The target is a flavin reductase like domain-containing protein from Chloroflexota.

Target sequence: MTISSEQFKESMRCWASGVAIVTSIYDDVIHGMTVNSFHSISIFPPIIGVTLANDTRTKQMIDNTNVFGVTILSDEQQEISDRFAGRIIDSGNRFEGLQIFVLSSGVPFVKNGLAFFDCIVKYRYELAFSTLFMAEVIATENQPGKPLLYLNREYRYLRD

Starting binder: DIEKKIKRLINNMINILYEIRSPSYLGDLDEEDDEKRREAYREVFLELKRELIEALAEYERSQ

Predicted complex (target, then binder):
């Protein structure tokens, strides 16, 4: 017996999360997407997890490269979250006008986030419509700031 | 150059096709709002197509 998709989504809306963007590079093309599925899996070795919908260009690029970046967004980066979620109608270049940098693997990171994880895929678990990537972190940086949060279909912010 | 412009247009059109086929990743838009978003992307795709056709014509003239 399986619960309905609407029941599942309704319950998941109770779970507060940070907001991140997953980025990659393949064949000189860069792209990325907003997620709230980022989580820590292991400290030793350092492994994180993210889940991406199968029907996204970012997922397809990672399938080919096995590398991706994760940027944890600050409370000043709601527009970046909306852009990388496809909520801002653009011409197809999500990085237009943004400053980027690289760490180790050559994947792009958008500047001014709170933390940056340069990741190499170690395991993947593909379901019919989404894929869980488990990846080892080969480089990381962080800086002070407050996170962009997400709860019940809305962005949230920490006080003070 | 015109060849780089054609490549960029094709790449952008590929990105837009993904937006048309998929809901917003966070899955937080209701069905009506998500369809409005997809329809807006369909209009972007048509404009990119028009630009690509003109770029291809320019390329042919330069040969």
């Amino acid at each position: 017996m399986t619960i309905s998709s609407e029941q599942f989504k309704e319950s998941m809306r109770c779970w507060a999360s940070g907001v991140a963007i997953v980025t990659s590079i393949y064949d000189d093309v860069i792209h990325g997407m907003t997620v709230n599925s980022f989580h820590s899996i292991s400290i030793f070795p350092p492994i994180i997890g993210v889940t991406l919908a199968n029907d996204t260009r970012t997922k397809q690029m990672i399938d080919n490269t096995n590398v991706f970046g994760v940027t944890i967004l600050s409370d000043e980066q709601q527009e970046i979250s909306d852009r990388f979620a496809g909520r801002i109608i653009d011409s197809g270049n999500r990085f237009e006008g943004l400053q980027i940098f690289v760490l180790s693997s050559g994947v792009p990171f958008v500047k001014n986030g709170l933390a940056f994880f340069d990741c190499i895929v170690k395991y993947r678990y593909e379901l019919a419509f989404s894929t869980l990537f488990m990846a080892e972190v080969i480089a990381t940086e962080n800086q002070p700031g407050k996170p962009l949060l997400y709860l019940n279909r809305e962005y949230r912010y920490l006080r003070d | 150059d015109i060849e780089k412009k054609i490549k960029r247009l094709i790449n952008n059109m590929i990105n837009i096709l993904y937006e048309i086929r998929s809901p917003s990743y966070l899955g937080d838009l209701d069905e009506e709002d998500d369809e409005k978003r997809r329809e807006a992307y369909r209009e972007v795709f048509l404009e990119l197509k028009r630009e690509l056709i003109e770029a291809l014509a320019e390329y042919e003239r330069s040969q």

Every structure and every effect on binding described here is computed, not measured.

The first step, S24N, is predicted to be tolerated, with no real change in binding. The binder's loop serine hydrogen-bonds to the backbone of target A85, whereas asparagine finds no lasting partner, so that bond seems dispensable. The starting design remains the running best.

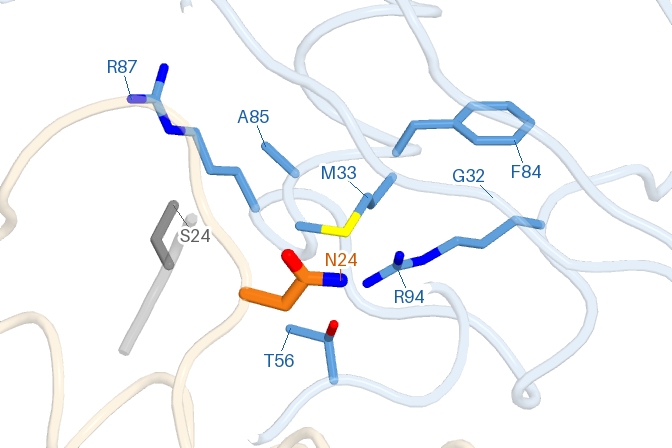
S24N near target A85 and R87, with the old side chain gray, the new one orange and target residues blue. Here and below, any dashes link polar atoms that lie close in one sampled model; a bond that most other predictions lack is treated as absent in the text.

N15D with L48Y is predicted to be severely damaging, and no reliable complex emerges. N15, on the binder's first helix, lies against target H31 and G92 and hydrogen-bonds to R57 and the G92 backbone, while L48 only grazes target S91. Aspartate lacks the amide's hydrogen-bond donor, a plausible cause, though the bulky tyrosine may contribute.

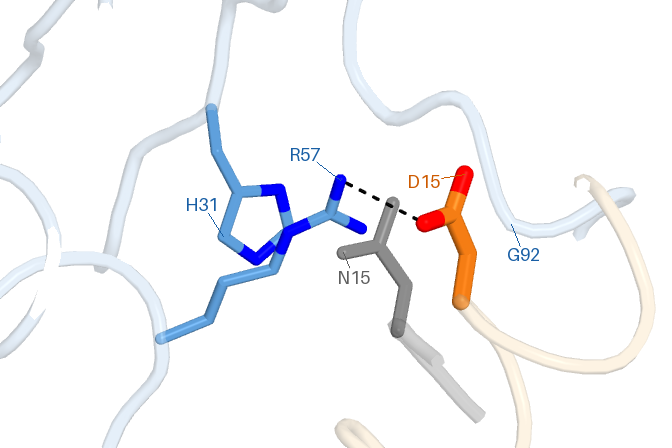
N15D beside target H31, R57 and G92.

With L29E, the modelled interaction stays about the same. Glutamate gives this idle loop position a salt bridge to target R87, but binder D28 loses its own bridge to that arginine. One pairing apparently substitutes for another, and L29 stays.

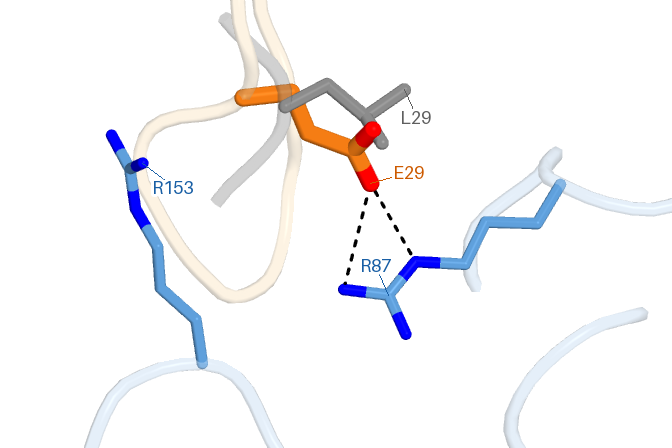
L29E near target R87 and R153.

E19R is predicted to be harmful. The first-helix glutamate forms a salt bridge with target R94. Arginine reaches target D90 instead, but puts a positive charge beside R94, and that repulsion probably outweighs the new pairing.

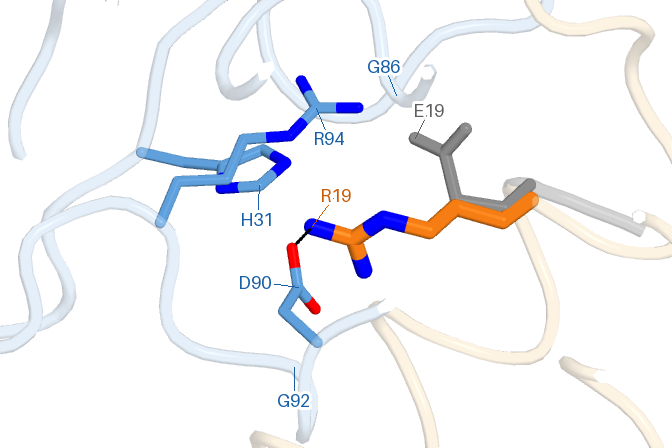
E19R among target D90, G92 and R94.

L26F is predicted to bind better. In the binder's loop, leucine touches just N36 and Y150 of the target. Phenylalanine keeps both, adds V19, T34, V35, A85 and Y155, and hydrogen-bonds through its backbone to R87. The broad ring seems to fill a partly hydrophobic, tyrosine-lined pocket more completely. This becomes the running best.

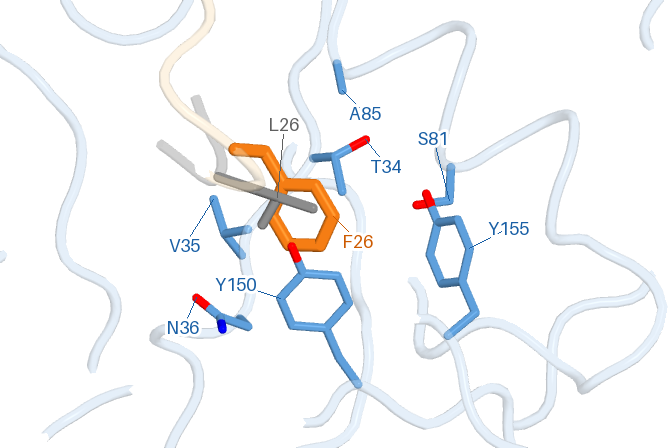
L26F among target T34, N36, A85, Y150 and Y155.

Combining I16A, G27K, A40T and V44I makes the modelled interaction much weaker. Alanine gives up the packing of I16 on target S91 and G92, and lysine loses the backbone bond from G27 to target R87. The two second-helix replacements stay near target I89. The binder also shifts, breaking the bond from its N15 to target R57, and no single replacement can be blamed.

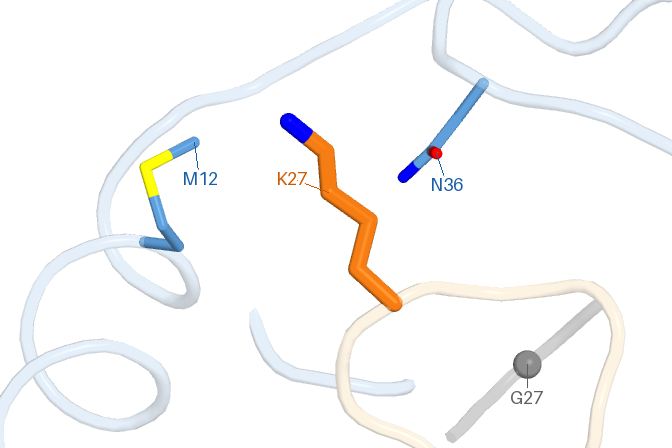
G27K near target M12 and N36, with the old binder laid onto the new pose.

The next step, N15D, I16Y, L29K and L48W, is expected to give a far weaker binder, with no trustworthy placement on the target. It again removes the N15 amide, puts large rings where the binder meets target S91 and G92, and brings a positive charge toward target R87. Both N15D designs also enlarge position 48, so those effects remain entangled.

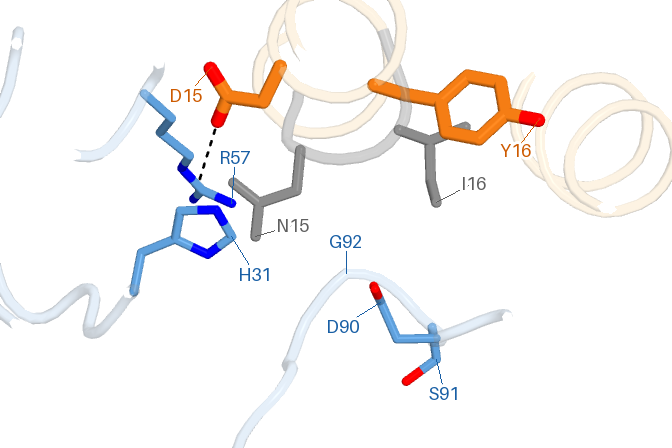
N15D and I16Y near target H31, R57, S91 and G92.

N12K with Y18F is predicted to be very harmful, and the model cannot settle on a complex. On the first helix, N12 rests against target S91 and G92, and Y18 against D55, T56 and R57. Phenylalanine preserves the ring, so the long, charged lysine is the likelier culprit, though it is not tested alone.

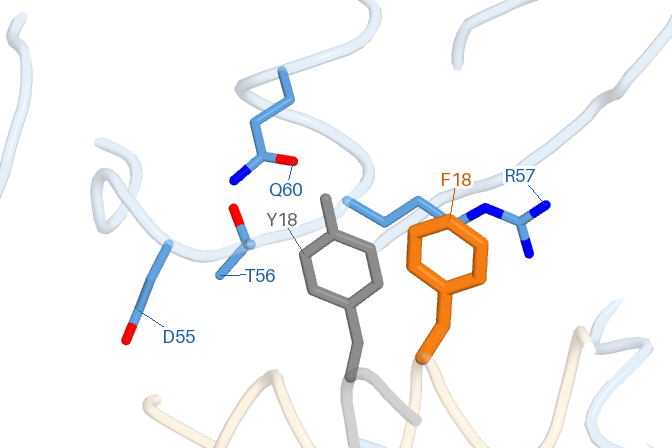
Y18F beside target D55, T56, R57 and Q60.

After F26M and A40K, the design is predicted to bind much worse. Methionine retains only target N36 and Y150 from the ring's pocket, while lysine touches target I89 as alanine did. The underfilled pocket is the most visible loss.

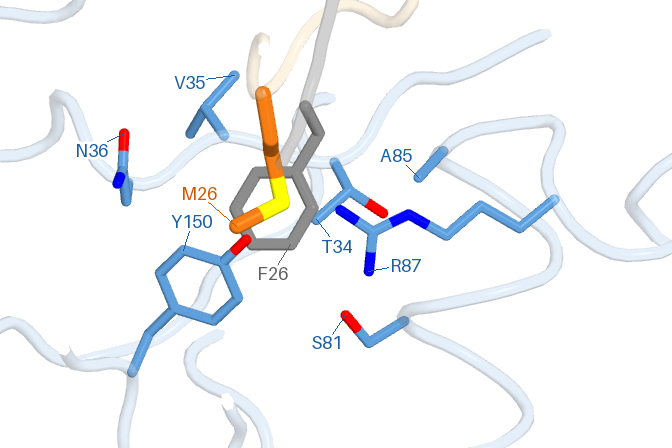
F26M near target N36, A85 and Y150.

I14E with R37Q greatly weakens the modelled interaction. On the first helix, glutamate adds a salt bridge to target R57, where isoleucine only packed. On the second, glutamine gains hydrogen bonds to the backbone of target G86 and R87. Binder F26 loses its backbone bond to R87, and the bridge to target R13 passes from binder D28 to D30, but these contacts do not explain so large a drop.

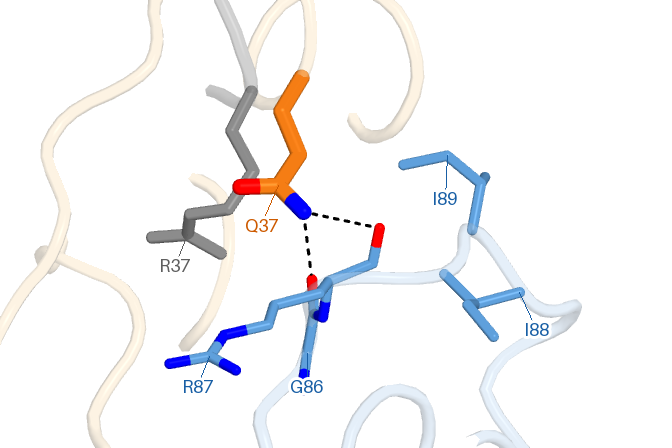
R37Q beside target G86, R87, I88 and I89.

Y18F together with F26L is predicted to be damaging. F18 keeps the tyrosine's packing and also touches target Q60, whereas L26 reaches only target T34, N36 and Y150. Since the second replacement reverses an earlier gain, it probably accounts for the loss.

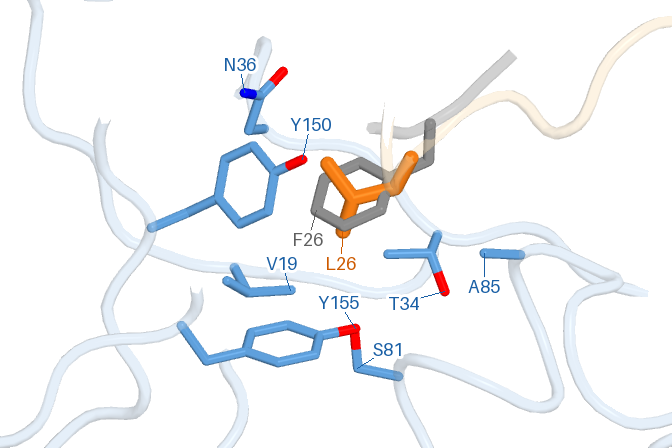
F26L among target V19, T34, N36, Y150 and Y155.

I14L with L29S is expected to make a weaker binder. Leucine still lies against target R57, but serine drops the contact that L29 makes with target R87 in the running best. Binder S22 also loses its bond to target D55, so the cost may be spread along the loop.

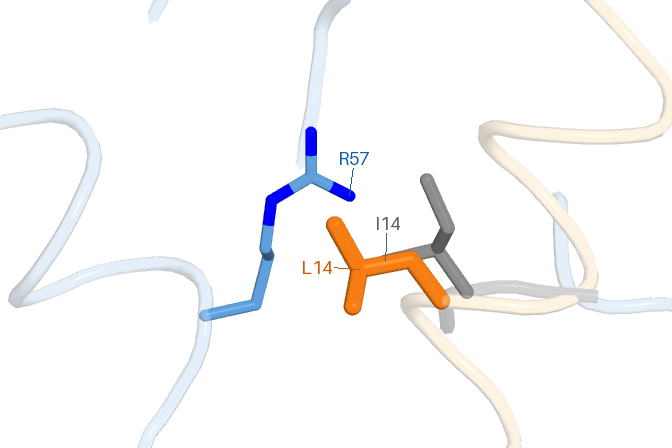
I14L against target R57.

The set I14K, F26H, L29K and A40K is predicted to be strongly damaging. The smaller, more polar histidine merely brushes target Y150, all but vacating the pocket. K14 and K40 keep their contacts with target R57 and I89, while K29 leaves R87 and skims R153. Added positive charge near these arginines may compound the loss.

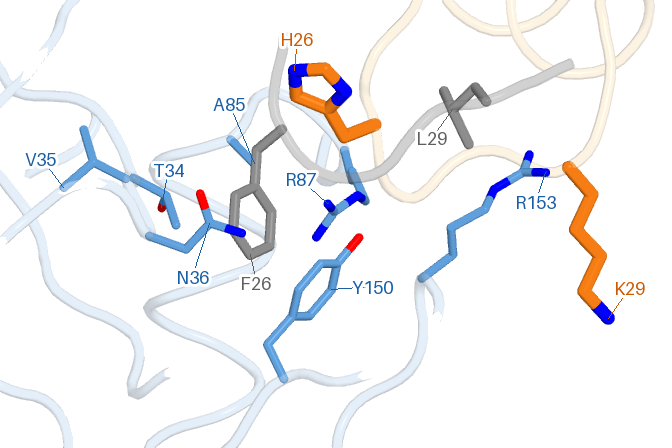
F26H and L29K near target N36, R87, Y150 and R153.

With S24P, D28E, A40G and L46A, the modelled interaction gets stronger. The longer glutamate forms salt bridges with both R13 and R153 of the target, where aspartate bridged only R13. Proline makes little contact but may stiffen the loop, glycine loosens the contact with target I89, and position 46 stays off the interface. No replacement is isolated, and all four enter the running best.

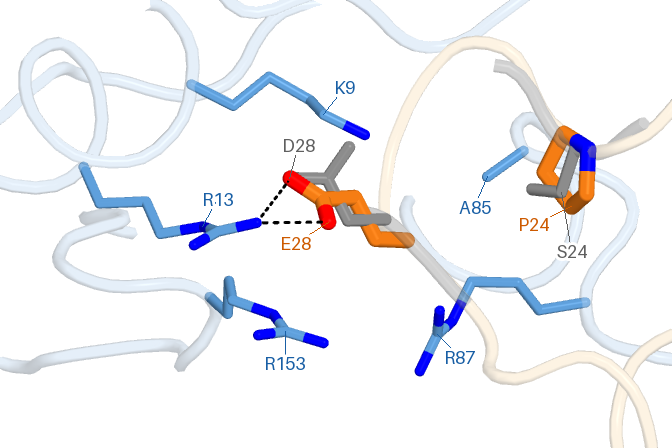
D28E and S24P near target R13, A85, R87 and R153.

S22N with D30T is predicted to be helpful. At the start of the binder's loop, serine hydrogen-bonds to the side chain of target D55, and asparagine engages both that side chain and its backbone. Neither residue at position 30 holds a target contact, so the extra bond is a plausible but unproven explanation. Both replacements are carried forward.

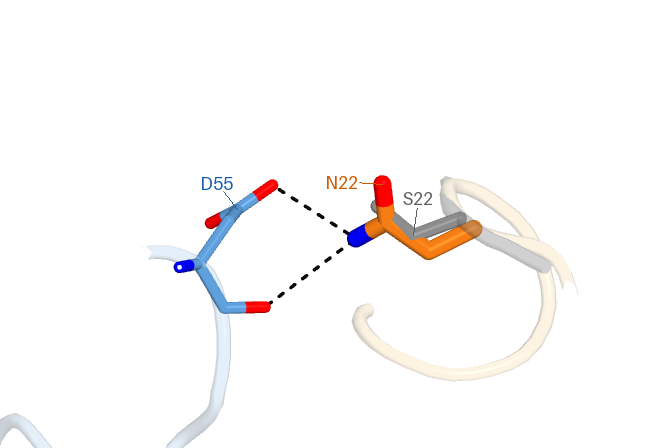
S22N beside target D55.

F26D is predicted to bind far worse. Aspartate makes a salt bridge to target R87 and a hydrogen bond to Y150, yet surrenders the ring's packing, and binder Y25 comes away from target A53 and T56. This single replacement suggests that polar bonds cannot make up for leaving the pocket unfilled.

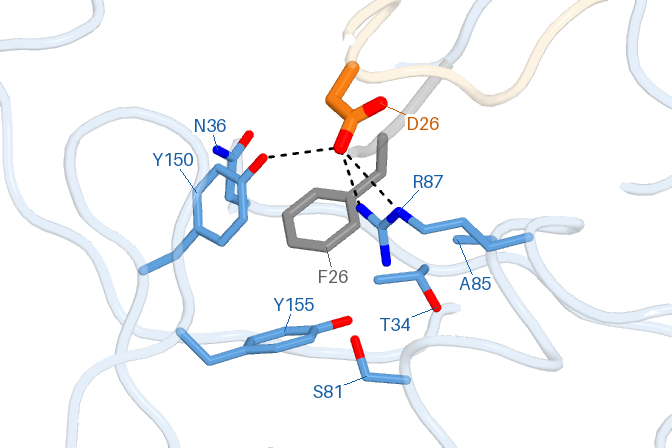
F26D among target N36, R87, Y150 and Y155.

For Y18S with F26M, the modelled interaction is much weaker. Serine hardly reaches the target stretch from D55 to R57 and loses the tyrosine's hydrogen bond to Q60. Methionine occupies more of the pocket this time but misses target A85 and Y155. Losing either ring could matter.

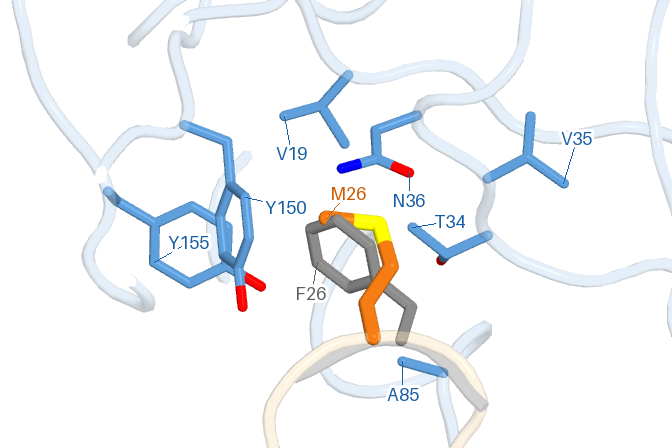
F26M among target V19, A85, Y150 and Y155.

N15G, E19A, L29I and L48I together are predicted to be highly damaging. Glycine removes the hydrogen bonds to target R57 and G92, and alanine removes the salt bridge to R94. The isoleucines stay as peripheral as the leucines were, which points to the stripped polar contacts on the first helix.

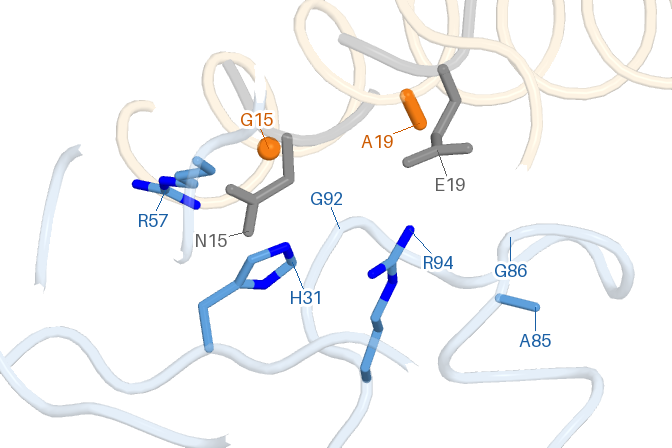
N15G and E19A near target H31, R57, G92 and R94.

Y18F with F26L, now applied to the current running best, is again predicted to be harmful. F18 preserves the packing but cannot hydrogen-bond to target Q60, and L26 falls short of target A85 and Y155. New backbone bonds from the binder's loop to A85 and Y150 apparently do not compensate.

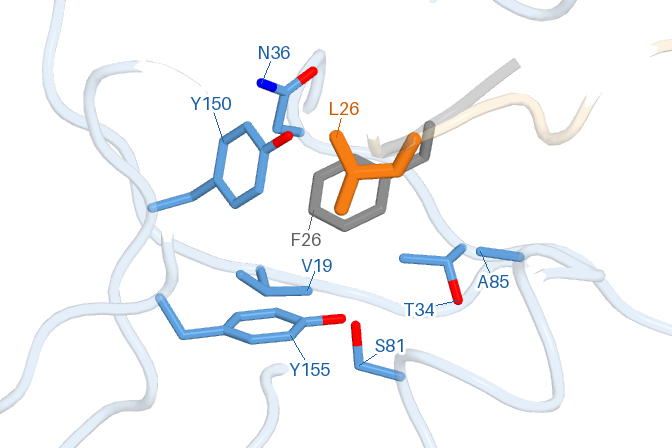
F26L near target V19, A85, Y150 and Y155.

The overall best carries S22N, S24P, L26F, D28E, D30T, A40G and L46A. Its interface is modelled with confidence, and it is expected to be a much stronger binder than the starting design.

Final binder: DIEKKIKRLINNMINILYEIRNPPYFGELTEEDDEKRREGYREVFAELKRELIEALAEYERSQ

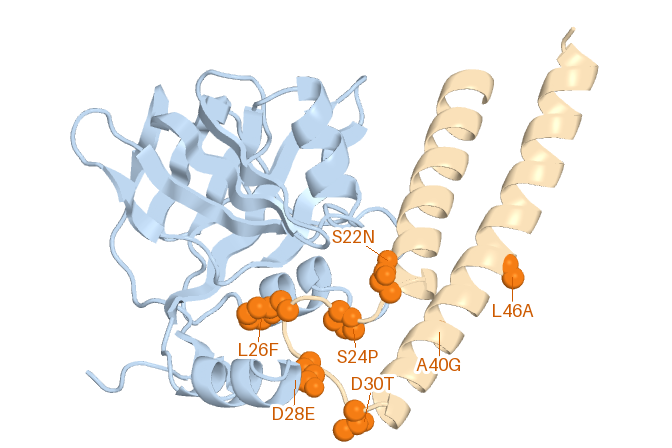
The final complex, with the target pale blue, the binder pale orange and side chains that differ from the start as orange spheres.

The predictions most clearly favor phenylalanine at binder position 26, filling the pocket formed by target V19, T34, N36, A85, Y150 and Y155. Leucine and aspartate each do worse there, as does every combination containing methionine or histidine.

On the first helix, they favor an acid at 19 facing target R94. With less certainty, because these positions change only in combination, they favor asparagine at 15 bonding to target R57 and G92, tyrosine at 18 covering D55 to Q60, and isoleucine at 14 against R57. The preferred loop has asparagine at 22 for target D55, proline at 24, glycine at 27 with its backbone bonded to R87, and glutamate at 28 for R13. On the second helix, R37 and Y41 hold the target segment from G86 to D90.

The predictions argue against positive charge facing the target's arginines, and tentatively against bulky side chains beside its S91 and G92. They also discourage adding a salt bridge at the expense of an existing one or of the packing in the pocket.